The starting design is a 93-residue helical minibinder set against an Immunity MXAN-0049 protein domain-containing protein from a Gammaproteobacteria bacterium.

Target sequence, possibly a single domain: MQKEKIDEKDRCWRQIKGCFMFWIWMTEPQSEADDRIYSKPDVVSKYDLDFDSGCKQPIKEIPTIEIHISEDQSQNLLTDNLIAPGITGIVINRKIRSILQENNVSNIEYYNSILIDEIMGKKETDYKIGNIIGLIRCVDFEKSELVIDDHDGSIQFIDKLVLKYDLLKDIKLPIFRLGEFSQIILVHNAIKNELESANVSGINFYKPEEFVL

Starting binder: MSKKEKRKEFYKYTRNKIHNLVFFLNKGDFDKLLEEMAHLIDELSKELEWSEEIVEELKEMLKEFKGNNYSKTFKLKQKLEELIKKVEEKEKE

Here is the predicted structure of the unmutated complex.
Amino acid sequence: MQKEKIDEKDRCWRQIKGCFMFWIWMTEPQSEADDRIYSKPDVVSKYDLDFDSGCKQPIKEIPTIEIHISEDQSQNLLTDNLIAPGITGIVINRKIRSILQENNVSNIEYYNSILIDEIMGKKETDYKIGNIIGLIRCVDFEKSELVIDDHDGSIQFIDKLVLKYDLLKDIKLPIFRLGEFSQIILVHNAIKNELESANVSGINFYKPEEFVL
Amino acid sequence: MSKKEKRKEFYKYTRNKIHNLVFFLNKGDFDKLLEEMAHLIDELSKELEWSEEIVEELKEMLKEFKGNNYSKTFKLKQKLEELIKKVEEKEKE
Repeated sequence: MQKEKIDEKDRCWRQIKGCFMFWIWMTEPQSEADDRIYSKPDVVSKYDLDFDSGCKQPIKEIPTIEIHISEDQSQNLLTDNLIAPGITGIVINRKIRSILQENNVSNIEYYNSILIDEIMGKKETDYKIGNIIGLIRCVDFEKSELVIDDHDGSIQFIDKLVLKYDLLKDIKLPIFRLGEFSQIILVHNAIKNELESANVSGINFYKPEEFVL
Repeated sequence: MSKKEKRKEFYKYTRNKIHNLVFFLNKGDFDKLLEEMAHLIDELSKELEWSEEIVEELKEMLKEFKGNNYSKTFKLKQKLEELIKKVEEKEKE
């Protein structure tokens, strides 16, 4: 019996899976010109949306999310990965989405957004909010340098994050959230290299073992 | 524990907390950022022998960030990262 249509996706993932390591994808400004858009959209608050959980949203009918650019930020450059405080997912334009699509990334739920800059008289619809679906528990607690909350076992501090790389060699997801700390996004080296080659802005990539939290 | 070991643990904890501030800043969770920044200032103020400069820098950063209507996030990020380096130097002394 056909267990799932995963065979076609599995073949695509195997092409990507033949590559190496994972990097942490951090949404952050790289210059003063990249400075972030401060806005928590009303829809995010109203529906209590969380795009950091690694899980599908239970609500299917979410209105287009309006992101209002404040007067202080009207002159800032928009980054390809938009630095949008108050939104927990990734906010990425067509340039980034095309690279992800070319690498057969299929585990991102996209939500429509509109950027509204009333000072410049500009509306921008090129960005979508991405909810990355997939949690992989892959922290090597013995080799990592972590502080763990004794109460619930959650990670409090990271001085050195070592992953279970033997497990990761067999992982079919090219982008996923760390199961032990879902706010951390891991992306396959091949995709990271393509994003860097395209000069994508608004992302810093960290080696997990050099990441400090 | 010796005074030297206590001082080293103090700066290690401080460094880790400032890294958390940078993480909240990058995530855009400003309510959490401001709350944690104020809490860190209060905590460190109890050990002024080791923290006076750090506390003054954190207070100035907080005042400037609020005074700019939370619009100068890269500047705040740079200052926090510079402070991390200062604390790391103290941790190694």

Residues belong to the binder unless marked as the target's. Helix 1 lies along target F157 and L213, with F23 reaching target M26 and F181. In the next loop, G28 forms a backbone hydrogen bond with target G86, while helix 4 meets the target between E28 and D35. All structures and binding changes here are computational predictions, not experimental observations.

## Variant 1

What does N16D+N26R do in helix 1?

Prediction: The pair is strongly disfavored by the calculation. R26 replaces a hydrogen bond to target E28 with a salt bridge and reaches target M26 and Y206. However, D16 brings a negative charge beside target D159, and K77 loses its hydrogen bond to target P29. Repulsion may contribute, though neither substitution is tested alone.

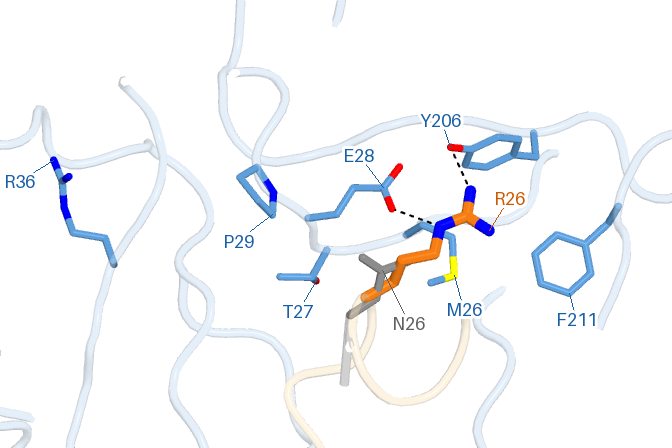
N26R near target M26, E28 and Y206, with the old side chain gray, the new one orange and target residues blue. Each close-up shows one of several predicted models, with close polar atoms joined by dashes; a bond that most other predictions lack is treated as absent in the text.

## Variant 2

How does the starting design respond to L25E+T73R?

Prediction: This is predicted to destabilize the complex greatly, leaving no reliable binding pose. T73, in helix 4, originally hydrogen-bonds to target D35, whereas L25, in helix 1, has no consistent target contact. Either new charge could be responsible.

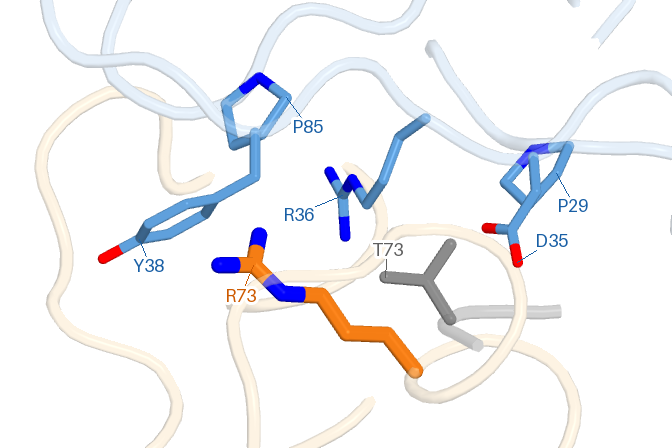
T73R overlaid on the earlier pose, near target D35, R36 and Y38.

## Variant 3

What about L25D alone?

Prediction: The calculation strongly disfavors it and cannot place the binder with confidence. Lost target contacts do not explain this; the leucine may instead support the binder's own packing, where a charge would fit poorly.

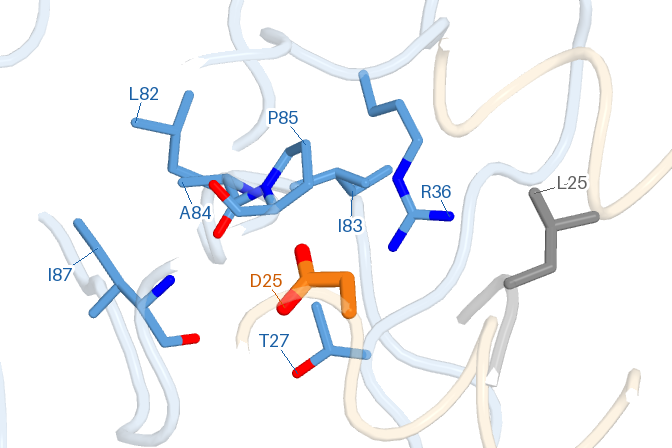
L25D overlaid on the earlier pose, near target I83, A84 and P85.

## Variant 4

How does the uncharged substitution L25Q fare?

Prediction: It too is heavily disfavored by the calculation, again without a dependable pose. Charge alone therefore seems insufficient as an explanation, and position 25 probably needs a hydrophobic side chain.

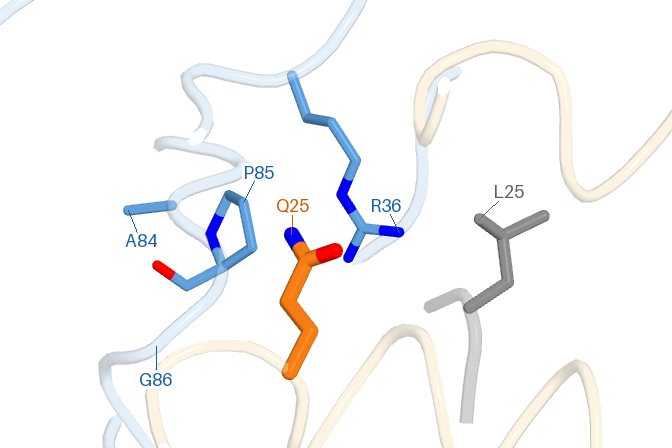
L25Q overlaid on the earlier pose, near target R36, P85 and G86.

## Variant 5

What follows from Y13F+F23K in helix 1?

Prediction: A large destabilization is predicted, and the binder's placement becomes uncertain. Y13, originally against target F157, loses only a hydroxyl. F23K puts a charge where a ring sat among target M26, F181 and L213, making it the likelier cause, although the pair cannot establish that.

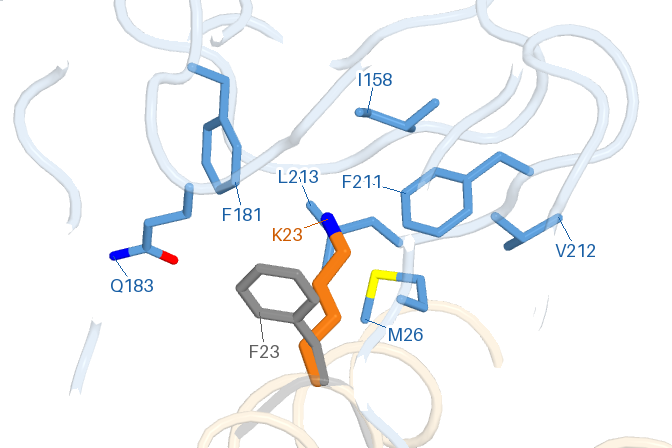
F23K overlaid on the earlier pose, near target M26, F181 and L213.

## Variant 6

What is the effect of N20V in helix 1?

Prediction: Computed stability is about the same. Valine touches target F157 and L213 just as asparagine does, so a small nonpolar side chain seems to add little. The starting sequence remains the working design.

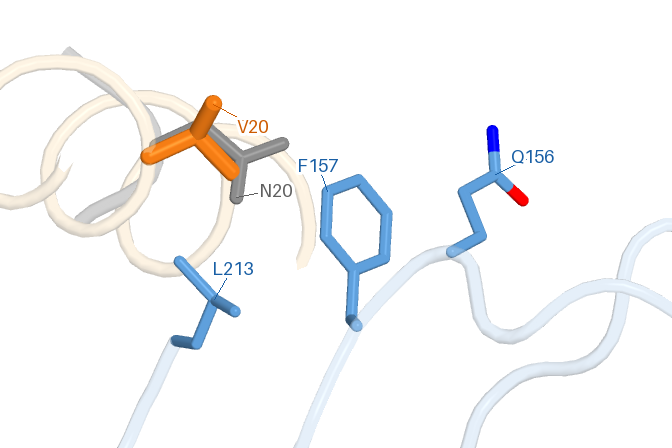
N20V beside target Q156, F157 and L213.

## Variant 7

How does K77R in helix 4 compare?

Prediction: The calculation has no clear preference, and lysine stays. Arginine preserves the positive charge and the salt bridge to target E28, trading lysine's contacts with target P29 for packing against that glutamate.

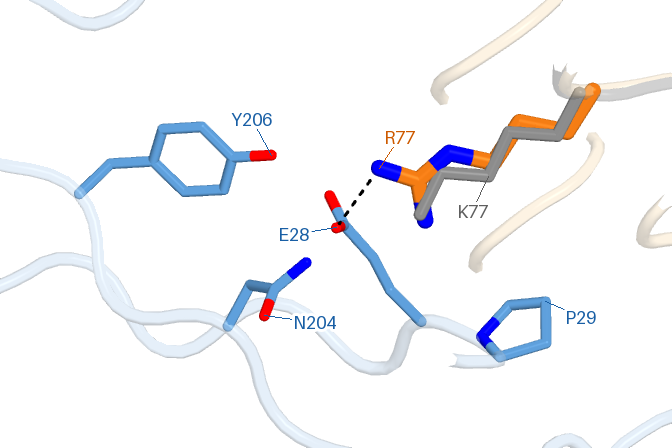
K77R beside target E28 and P29.

## Variant 8

What happens with K12R+K75S, in helices 1 and 4?

Prediction: The pair is favored by the calculation and enters the working design. K12 grazes target D159, while R12 has no consistent contact in this model; S75 gains only a marginal touch on target D35. These contacts do not explain the improvement.

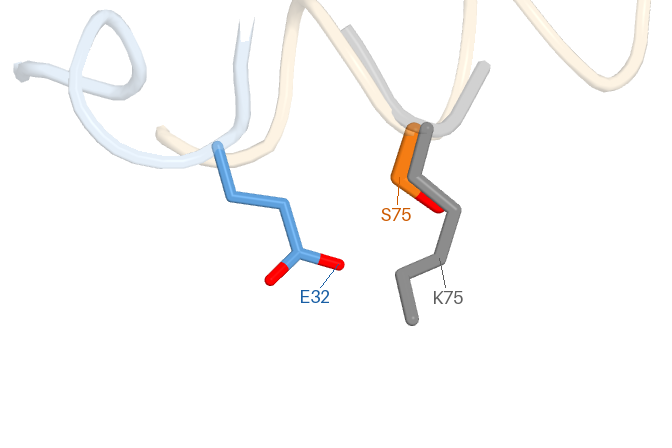
K75S with target E32.

## Variant 9

What does N16I+F74Y do?

Prediction: It is predicted to destabilize the complex substantially and is dropped. I16 adds packing against target D159 and V212, and Y74 hydrogen-bonds to the target's Q30 backbone in place of F74's bond to target D35. Elsewhere, G28 loses its backbone bond to target G86, and H19 and K27 lose packing, suggesting that the binder shifts.

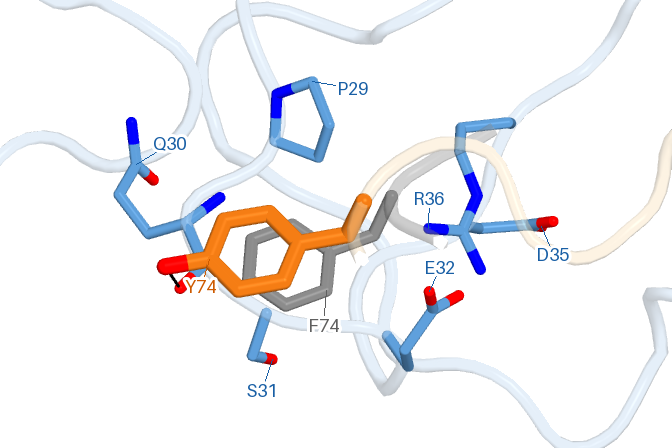
F74Y beside target P29, Q30, E32 and D35.

## Variant 10

How does F30K+N68Q, in helices 2 and 3, fare?

Prediction: The calculation strongly disfavors it. F30's packing against target P85 disappears, as does N68's faint contact with target I37. Gains elsewhere, including an N16 hydrogen bond to target D159, do not compensate. Aromatic rings pack well against proline, so losing F30 is a plausible cause.

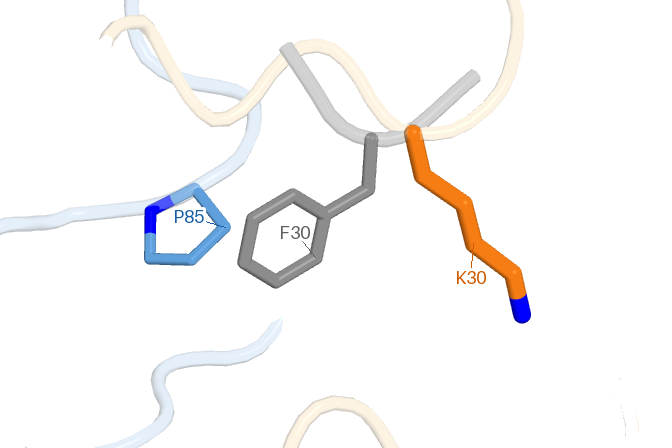
F30K with target P85.

## Variant 11

What follows from N16H+K27Q in helix 1?

Prediction: The pair is predicted to stabilize the complex, and both substitutions are kept. H16 retains asparagine's packing against target F157 and adds hydrogen bonds to target D159 and the target's L213 backbone. Q27 gives up a salt bridge to target D52 but removes a positive charge near target R177. Either change could help, despite N26 losing its hydrogen bond to target E28 and N20 loosening from target L213.

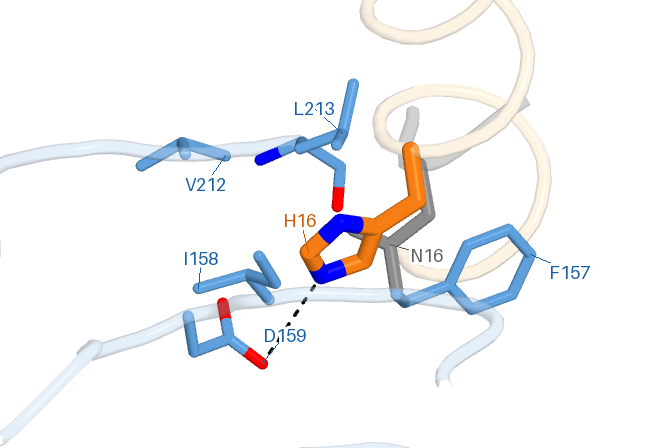
N16H beside target F157, D159 and L213.

## Variant 12

What does F74Y do alone in this working design?

Prediction: Modelled stability is essentially unchanged, so F74 stays. Both rings lie along target P29 through E32, and the backbone hydrogen bond with target D35 persists. This points toward N16I as the problem in variant 9, although the background differs.

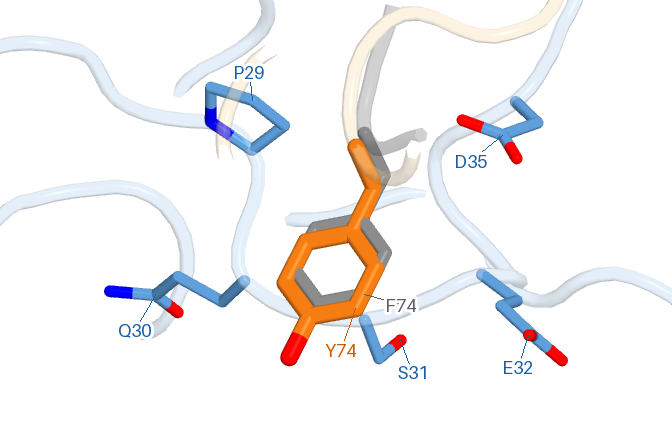
F74Y beside target P29, Q30, S31 and E32.

## Variant 13

How does N20Y compare?

Prediction: It is favored by the calculation and joins the working design. Where N20 now only brushes the surface, tyrosine packs against target F157, F181 and L213 and hydrogen-bonds to the target's Q156 backbone. Its reach and polar tip may supply what valine lacks.

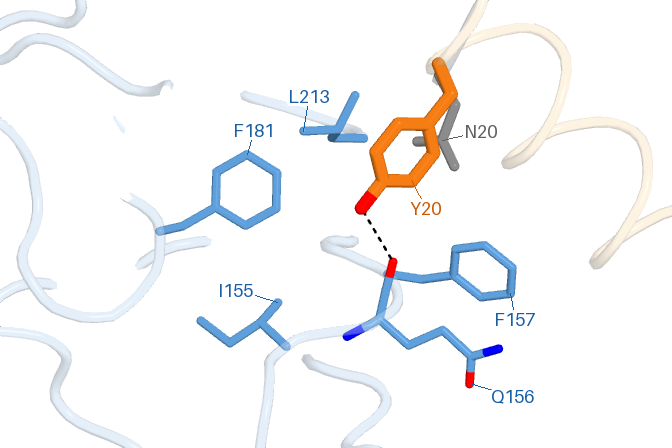
N20Y among target Q156, F157, F181 and L213.

## Variant 14

What is the effect of H16E+Y20F?

Prediction: The pair is predicted to destabilize the complex greatly. E16 loses histidine's hydrogen bonds, and F20 lacks the bond to target Q156. Y13, K17 and residue 20 also stop packing against target F157. An acid probably suits the region around target D159 poorly, as variant 1 suggests, but the two effects cannot be separated.

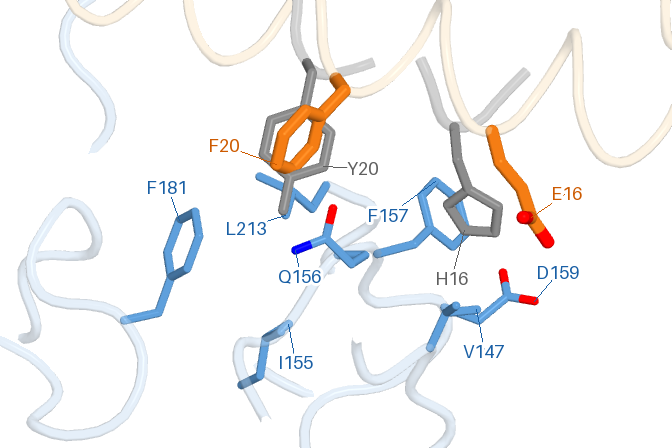
H16E+Y20F near target Q156, F157, D159 and L213.

## Variant 15

What happens with F74V+K77S in helix 4?

Prediction: The calculation is roughly indifferent, and the working design stands. V74 keeps only the packing against target P29 and S31, while S77 loses the salt bridge to target E28 and the hydrogen bond to target P29. The lost contacts apparently contribute little overall.

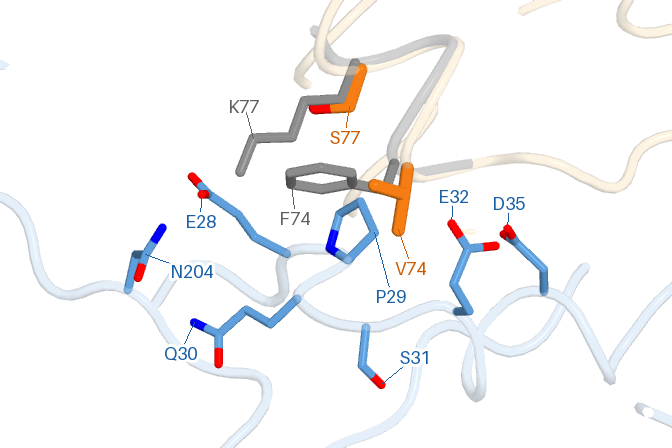
F74V+K77S near target E28, P29 and S31.

## Variant 16

How does L25R+Y70K fare?

Prediction: It is strongly disfavored by the calculation, which finds no trustworthy pose. Beforehand, L25 only grazes target I83, and loop residue Y70 only grazes target R36. The result fits a hydrophobic requirement at position 25, though Y70K may contribute.

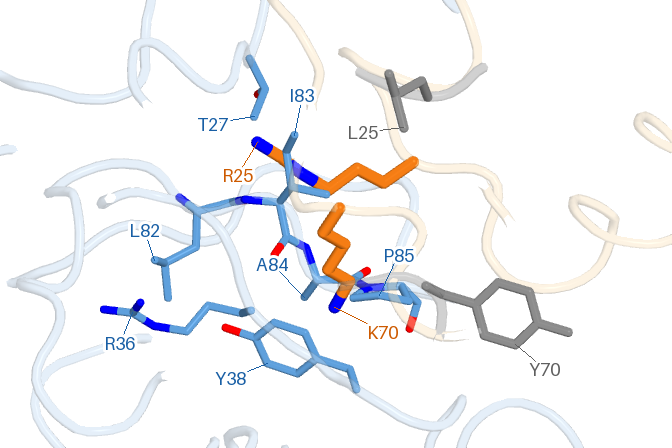
L25R+Y70K overlaid on the earlier pose, near target R36, I83 and P85.

## What the predictions favor

The best design is variant 13, carrying K12R+N16H+N20Y+K27Q+K75S, and the calculation strongly favors it over the start.

Final binder: MSKKEKRKEFYRYTRHKIHYLVFFLNQGDFDKLLEEMAHLIDELSKELEWSEEIVEELKEMLKEFKGNNYSKTFSLKQKLEELIKKVEEKEKE

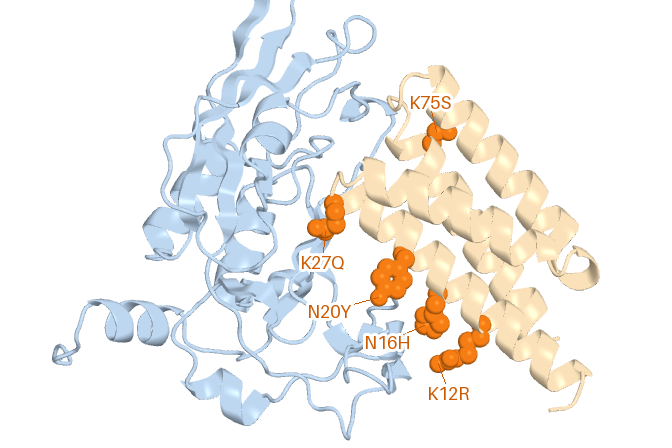
The whole final complex, with the target pale blue, the binder pale orange and side chains that differ from the start as orange spheres.

Helix 1 carries much of this confidently modelled interface. The clearest preference is tyrosine at position 20, which packs among target F157, F181 and L213 while bonding to the target's backbone. Nearby, F23 occupies a largely hydrophobic patch, H16 hydrogen-bonds to target D159, and R12 and R15 form salt bridges with that aspartate in the final model. G28 and F30 hold the target's P85–G86 loop, and T73 bonds to target D35. Positions 74 and 77 tolerate smaller side chains.

The predictions favor keeping leucine at 25, even though it scarcely meets the target, and avoiding polar or charged replacements there. More tentatively, since the evidence comes from paired substitutions, they favor histidine over an acid or isoleucine at 16, threonine over arginine at 73, and aromatic rings over lysine at 23 and 30.